User: What surface of the ribosome-associated translation inhibitor RaiA, from the Bacteroidota/Chlorobiota group, does this nanobody cover?

Target: MDVQITARHFKARPELVEFAEEAVGRLSNIYDGIVNAKIILEIEAHNEGKIAEIILLVYHDQLFAKESGDDFEKCISTCIDKLERQLQKYKEKHHNVRGAREPNEVVLPDEEEL

Starting nanobody: QVQLQESGGGLVQPGGSLRLSCAASGRTSSIGPMSWFRQAPGKEREFVAVAMSSGGNAFYADSVQGRFTVSRDDAKNTVYLQMNSLKPEDTAVYYCAIANEDEDGGYKSYWGQGTQVTVSA

Predicted starting complex, target first:
Amino acid sequence: MDVQITARHFKARPELVEFAEEAVGRLSNIYDGIVNAKIILEIEAHNEGKIAEIILLVYHDQLFAKESGDDFEKCISTCIDKLERQLQKYKEKHHNVRGAREPNEVVLPDEEEL
Amino acid sequence: QVQLQESGGGLVQPGGSLRLSCAASGRTSSIGPMSWFRQAPGKEREFVAVAMSSGGNAFYADSVQGRFTVSRDDAKNTVYLQMNSLKPEDTAVYYCAIANEDEDGGYKSYWGQGTQVTVSA
Repeated sequence: MDVQITARHFKARPELVEFAEEAVGRLSNIYDGIVNAKIILEIEAHNEGKIAEIILLVYHDQLFAKESGDDFEKCISTCIDKLERQLQKYKEKHHNVRGAREPNEVVLPDEEEL
Repeated sequence: QVQLQESGGGLVQPGGSLRLSCAASGRTSSIGPMSWFRQAPGKEREFVAVAMSSGGNAFYADSVQGRFTVSRDDAKNTVYLQMNSLKPEDTAVYYCAIANEDEDGGYKSYWGQGTQVTVSA
């Protein structure tokens, strides 16, 4: 899974970046079909509120969570909880996804050779 | 309920340009990212571009980086895709998608019906 982090209007400390990357990385334990994750961390100019936005790109869809508050790590953790629920639903919707078959059976991918 | 209406598709020569639009209507209480995906014949739907809700951040698939520009007009709940330097491999049905906040404070994705883009000599 490829992870990109953008901090807007502030310099994110390395510890915050590591926290965000590790937190998003744990989502692969729920569903291994996450292609890409984009994380935006922002401080509002008006009230100095902290915002975390996370978009996950799965094969054919997108999943999104946003949270604001006083603490980036808490905002990120709440986004992760929301995304875990969405990933679980997405995984169940694809319950009969074509998986590995016994080695003694010839299984072709559904994609056509064109 | 959120409804999406795409427009701007068509036939164009290689090297040409097109601008796609997608307007969201209905219960658009809090729109998050507005995205474009595409599906070429015989291929799976793939990500193209996203305009994030936070202050103009945009992300692109590697295959379109530098040629396509996504933008949004929040007053009109509309996302645009400016496609320049078009190539035959850009031929696909282009879908817009938005994330909109539902009653539980979570976000749900809504999809348009798609608009055909054909790049052909």

Reply: It lies across the target's strands, covering hydrophobic Ile40, Ile55, Leu57 and Phe64, polar neighbors such as Arg8, Glu53 and Gln62, and the loop residue His60. Numbering is sequential along each chain, without an antibody scheme. Nothing here is measured: the structures are computed, and each effect reflects how a model rates the interface.

User: What does Gly106Leu do in the binder's CDR3?

Reply: It is predicted to be tolerated, with no net gain. Glycine has no steady partner, while leucine reaches the target's helical Lys82. That contact alone seems worth little, and the starting design remains the baseline, the best design so far.

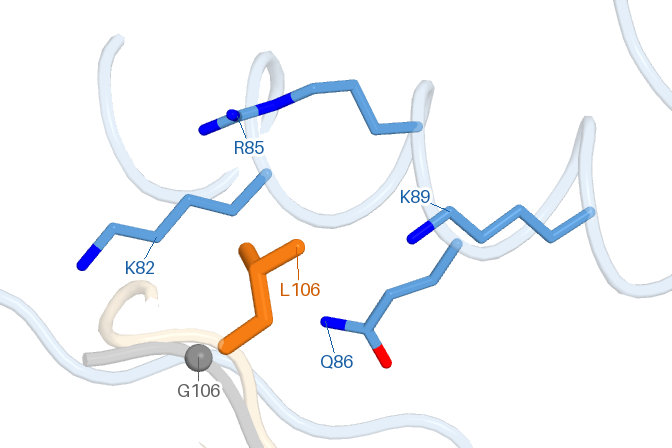
Gly106Leu near target Lys82, Arg85, Gln86 and Lys89, with the old binder overlaid on the new pose, the old side chain gray, the new one orange and target residues blue. Here and below, any dashes link polar atoms that lie close in one sampled model; some don't hold up in repeat predictions, and the text doesn't count them.

User: And Ile98Tyr, in the same loop?

Reply: The modelled interface deteriorates. Either side chain only grazes target Gln62, but the binder shifts. Despite new contacts elsewhere, its Arg45 loses a backbone hydrogen bond to target His60, and its Tyr107 leaves target Phe64. The ring may disturb how CDR3 sits, and Ile98 stays.

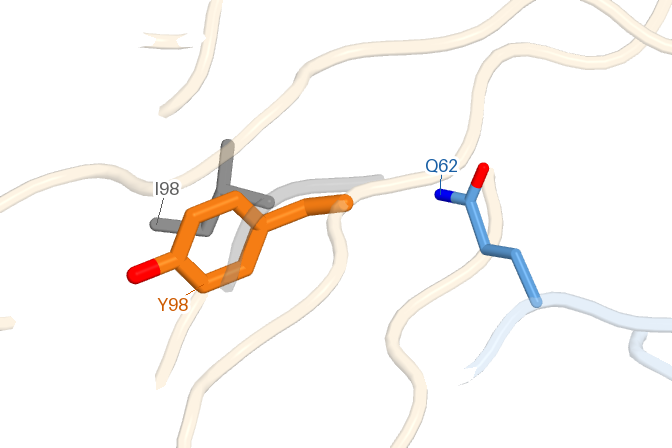
Ile98Tyr beside target Gln62.

User: How do Pro33Tyr, Ser54Ala and Ala97Phe fare together?

Reply: They are predicted to destabilize the complex severely. In the baseline, Pro33 rests on target Ile55 and Phe64, Ser54 hydrogen-bonds to target Glu53, and Ala97 brushes target Gln62. The mutant cannot be placed reliably, so its contacts are unknown. Crowding by the rings or loss of the hydroxyl could be responsible, and none of these replacements is kept.

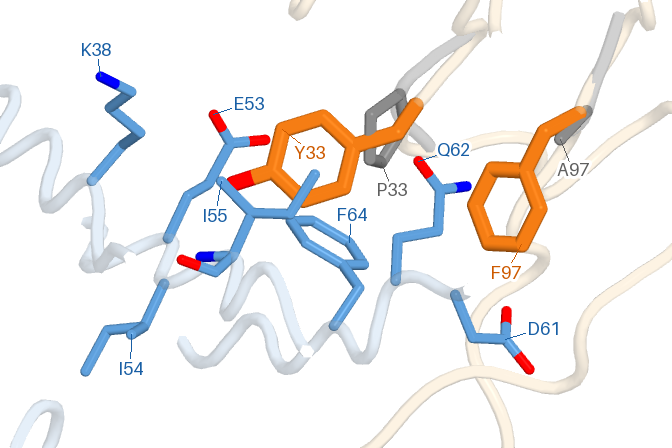
Pro33Tyr and Ala97Phe overlaid on the baseline pose, near target residues including Ile55, Gln62 and Phe64.

User: What about Phe59Tyr, Ala97Thr and Tyr107Leu?

Reply: This mutant is disfavored by the calculation and set aside. Tyr59 in CDR2 keeps the contacts with target Lys38 and Ile40 and adds a hydrogen bond to Thr6. Thr97, like alanine, hardly meets target Gln62. Leu107 retains target Phe64 and adds Leu63 and Gln86. The binder's Ala99 loses Phe64 and its Phe37 loses Gln62, but the contacts single out no culprit.

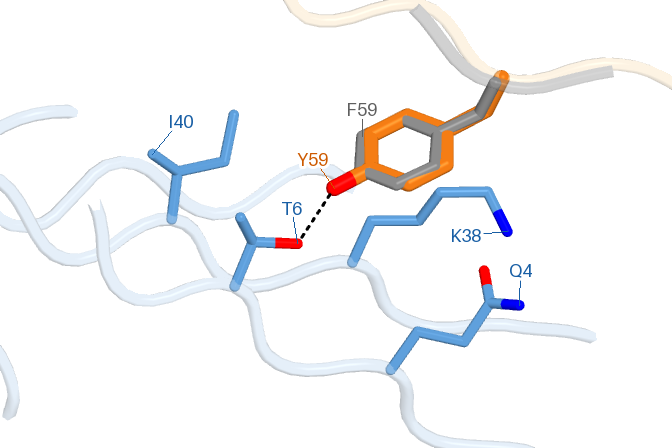
Phe59Tyr with target Gln4, Thr6, Lys38 and Ile40.

User: What happens with Ile98Leu?

Reply: The modelled interface is essentially unchanged, and so is the baseline. Leucine skims target Gln62 as isoleucine does, while the binder's Trp111 gains a hydrogen bond to target Asp61. A similarly sized aliphatic side chain apparently fits where tyrosine does not.

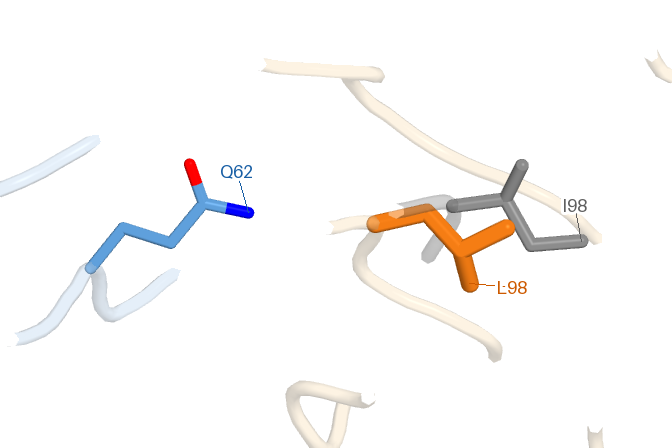
Ile98Leu beside target Gln62.

User: And Pro33Ala in CDR1?

Reply: It is predicted to stabilize the complex and enters the baseline. Alanine gives up proline's contact with target Ile55 but keeps Phe64. The binder's Ser53 gains hydrogen bonds to target Glu53 and Lys66, and its Gly105 backbone gains one to Lys82. A smaller, less constrained residue may let the neighboring loops settle against the target.

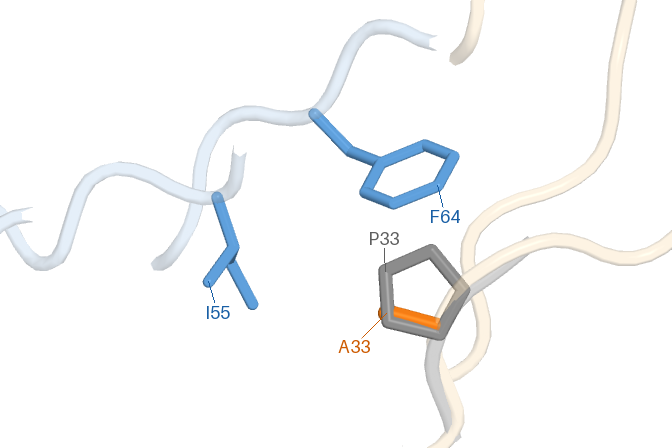
Pro33Ala with target Ile55 and Phe64, the old binder overlaid on the new pose.

User: What is the effect of Met52Phe in CDR2?

Reply: It is predicted to be tolerated, no more, so methionine stays. The ring keeps methionine's contacts with target Ile40, Glu53 and Ile55 and adds Lys38 and Phe64. Binder framework contacts with target His60 and Asp61 are lost, perhaps offsetting the wider coverage.

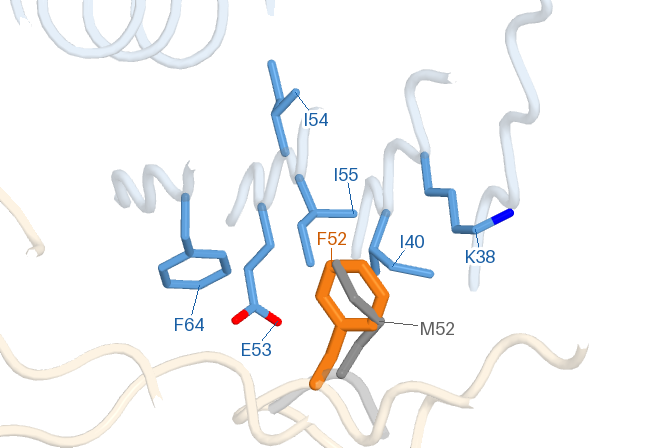
Met52Phe among target residues including Lys38, Ile40, Glu53, Ile55 and Phe64.

User: How about Asn57Val, further along that loop?

Reply: The modelled interface improves, and Val57 is carried forward. Asparagine touches target Arg8 and Ile40, whereas valine touches only Ile40. The binder's Ser54 now meets Ile40 too, though its Gly55 loses a backbone hydrogen bond to Arg8. A nonpolar side chain plausibly suits the isoleucine better than an amide does.

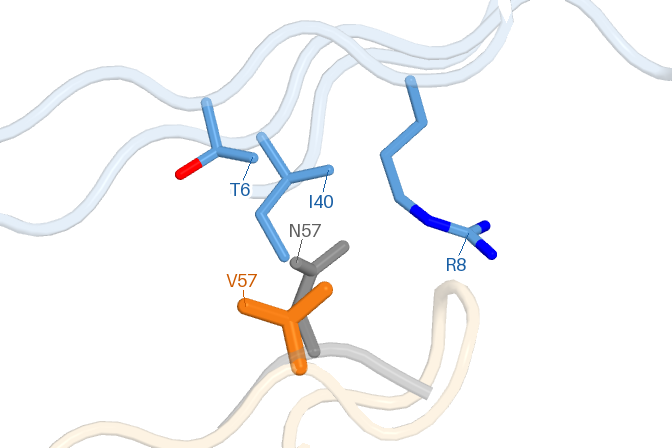
Asn57Val with target Thr6, Arg8 and Ile40.

User: What do Ser53Val, Ala99Phe and Glu103Asp do together?

Reply: The calculation neither favors nor disfavors them, so the baseline stands. Val53 keeps a backbone hydrogen bond to target Glu53 but trades serine's side-chain bonds to Glu53 and Lys66 for nonpolar contact. Phe99 extends alanine's contact with target Phe64 to Gln62 and Leu63. Position 103 has no steady partner either way. The pose moves, and added packing may balance lost hydrogen bonds.

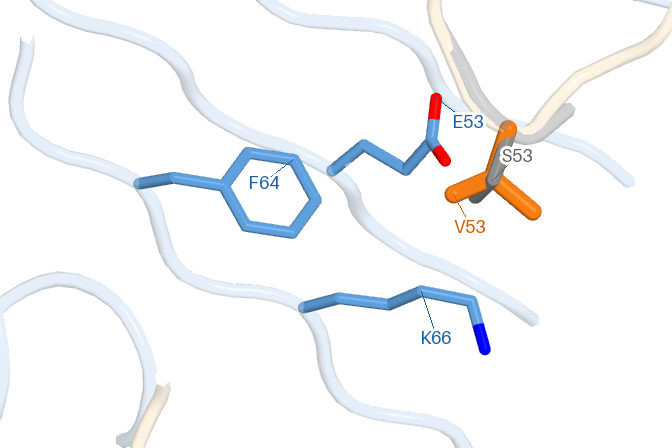
Ser53Val with target Glu53, Phe64 and Lys66.

User: And Ala33Pro, Ser53Thr and Val57Asn?

Reply: That combination is predicted to be highly damaging and is dropped. Pro33 regains target Ile55 and Asn57 hydrogen-bonds to target Arg8, while Thr53 keeps a bond to target Glu53 but loses Lys66. The binder's Arg45 also loses its backbone bond to target His60. Undoing both earlier gains probably contributes, so threonine's share is unclear.

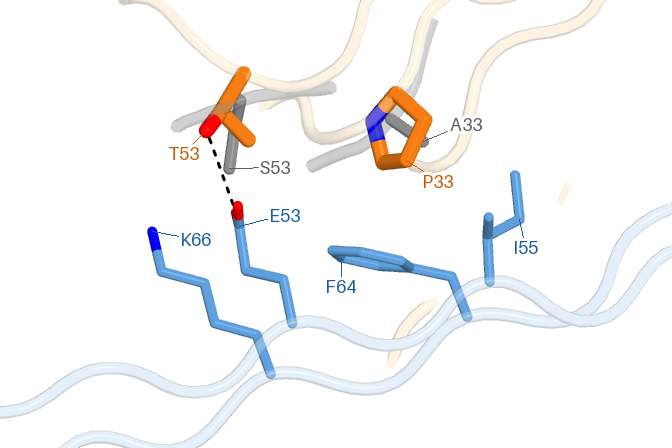
Ala33Pro and Ser53Thr with target Glu53, Ile55, Phe64 and Lys66.

User: What does Gly106Leu do on the current baseline?

Reply: It is again predicted to be neutral and is not kept. Glycine just brushes target Lys82, while leucine lies against Lys82 and Arg85. Their long, probably exposed side chains may offer little hydrophobic burial.

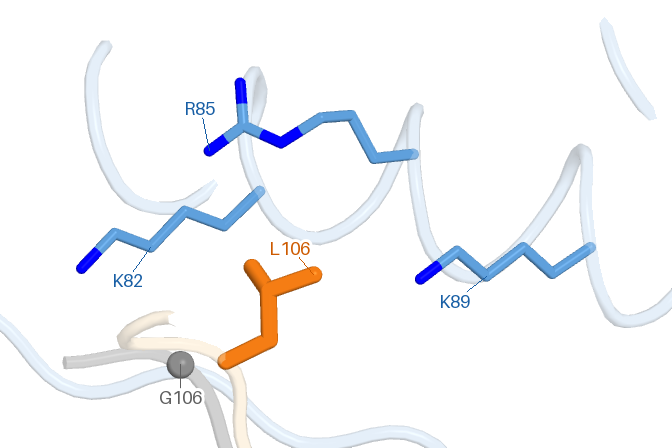
Gly106Leu near target Lys82, Arg85 and Lys89.

User: And Gly55Pro in CDR2?

Reply: The modelled interface holds level, leaving the baseline as it is. Glycine is only marginally in touch with target Arg8, whereas proline's backbone hydrogen-bonds to it. The binder's Ser54 also bonds to Arg8 but gives up its Ile40 contact and a bond to Glu53, which looks like an even exchange.

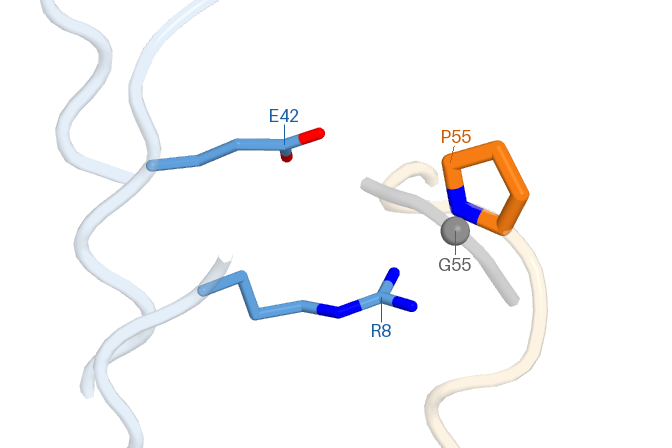
Gly55Pro with target Arg8 and Glu42.

User: What about Ser109Asn in CDR3?

Reply: It is predicted to be tolerated without benefit, and serine stays. Both residues touch and hydrogen-bond to target Gln62, and asparagine also bonds to its backbone. Either small polar side chain seems adequate.

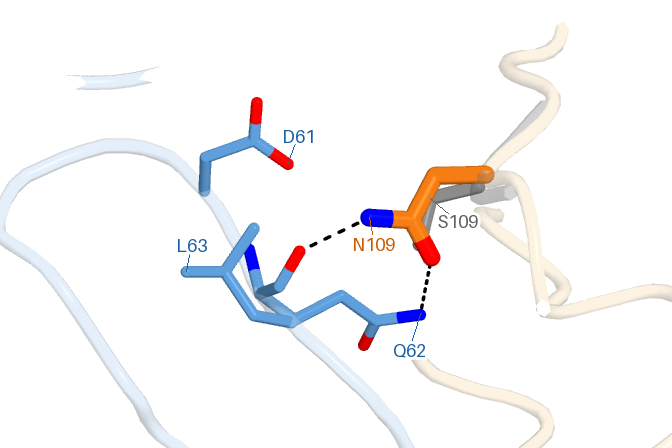
Ser109Asn with target Asp61, Gln62 and Leu63, the old binder overlaid on the new pose.

User: How does Ile98Tyr fare in this background?

Reply: It is strongly disfavored by the calculation, so isoleucine remains. Contact with target Gln62 is still minimal, but the pose shifts. The binder's Tyr107 loses target Phe64 and Lys66, and its Gly105 loses the bond to Lys82. As before, the harm seems indirect, through displacement of CDR3.

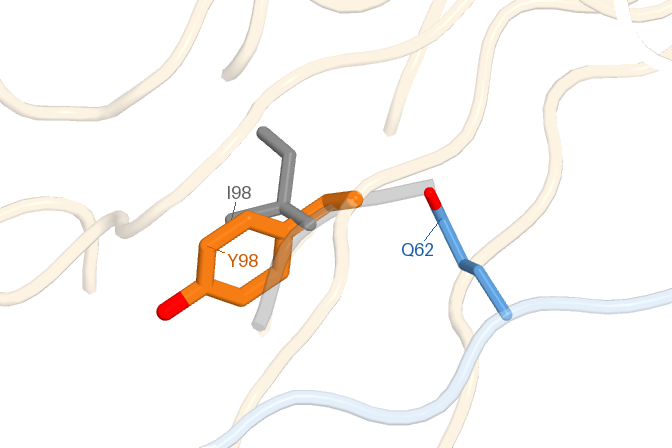
Ile98Tyr next to target Gln62.

User: And Ser29Asp in CDR1?

Reply: The calculation is indifferent, and the baseline is unchanged. Neither residue has a steady target partner, so the new charge presumably faces solvent.

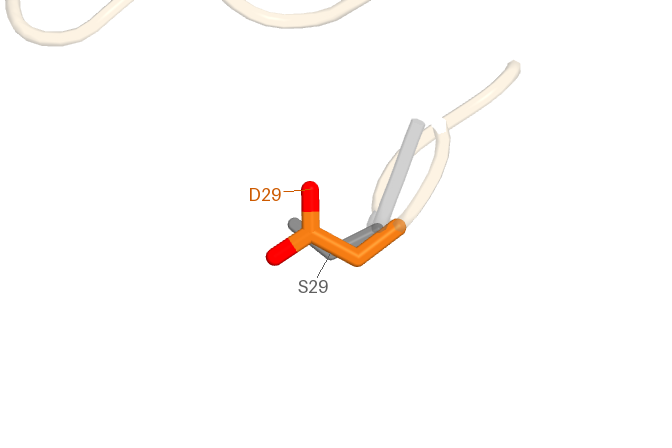
Ser29Asp, with no target residue close enough to draw.

User: What happens with Gly55Pro, Ala99Phe and Gly106Leu combined?

Reply: Together they are predicted to be advantageous and form the new baseline. Where the glycines made only glancing contact, Pro55 hydrogen-bonds through its backbone to target Arg8 and Leu106 rests on target Lys82. Phe99 covers target Gln62 and Leu63 as well as alanine's partner, Phe64. The pose shifts, bringing the binder's Met52 onto Phe64 and its Phe47 onto Gln62. Each replacement appears earlier in a neutral mutant, so small benefits may be adding up, but none can take the credit alone.

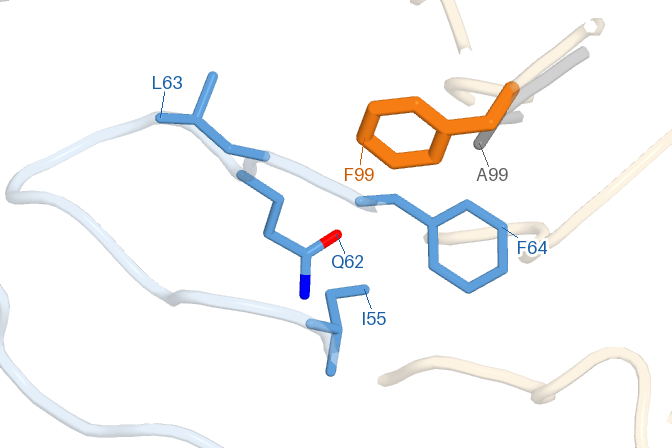
Ala99Phe with target Ile55, Gln62, Leu63 and Phe64.

User: Which design is best overall?

Reply: That last mutant, carrying Pro33Ala, Gly55Pro, Asn57Val, Ala99Phe and Gly106Leu. Its interface is confidently modelled and predicted to be far better than the starting one.

Final nanobody: QVQLQESGGGLVQPGGSLRLSCAASGRTSSIGAMSWFRQAPGKEREFVAVAMSSPGVAFYADSVQGRFTVSRDDAKNTVYLQMNSLKPEDTAVYYCAIFNEDEDGLYKSYWGQGTQVTVSA

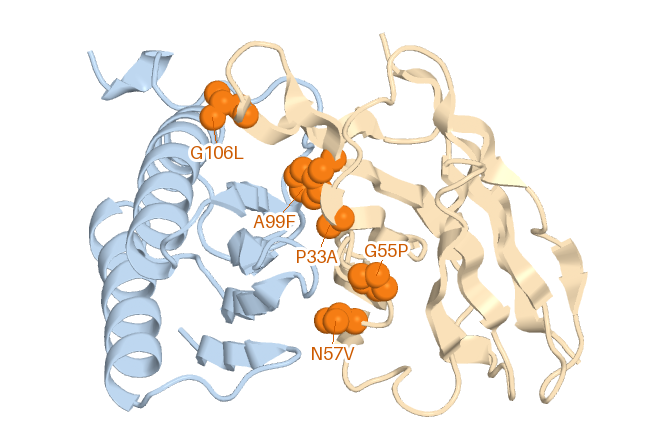
The whole final complex, with the target pale blue, the binder pale orange and side chains that differ from the start as orange spheres.

User: What does this target want from a binder?

Reply: The predictions favor nonpolar cover over its strands. Binder Ala33, Met52, Phe99 and Tyr107 surround target Phe64, while Met52, Val57 and Phe59 cover target Ile40. The clearest individual preferences are alanine over proline at binder position 33 and valine over asparagine at 57. Phe99, Pro55 and Leu106 are favored as a set.

Around that core, the favored design supplies hydrogen-bond partners: binder Ser53 for target Glu53 and Lys66, Ser54 and the Pro55 backbone for Arg8, Ser35 for Gln62, Arg45 for the His60 backbone, and the Gly105 backbone for Lys82. Binder Phe37 and Phe47 add aromatic cover over the target's stretch from Leu57 to Gln62.

The predictions favor keeping binder position 98 aliphatic and avoiding tyrosine there. They also suggest caution with bulky rings at 33 and 97, though those appear only together and alongside another replacement. Extra contacts alone, as at binder positions 52, 106 and 109, bring no predicted gain.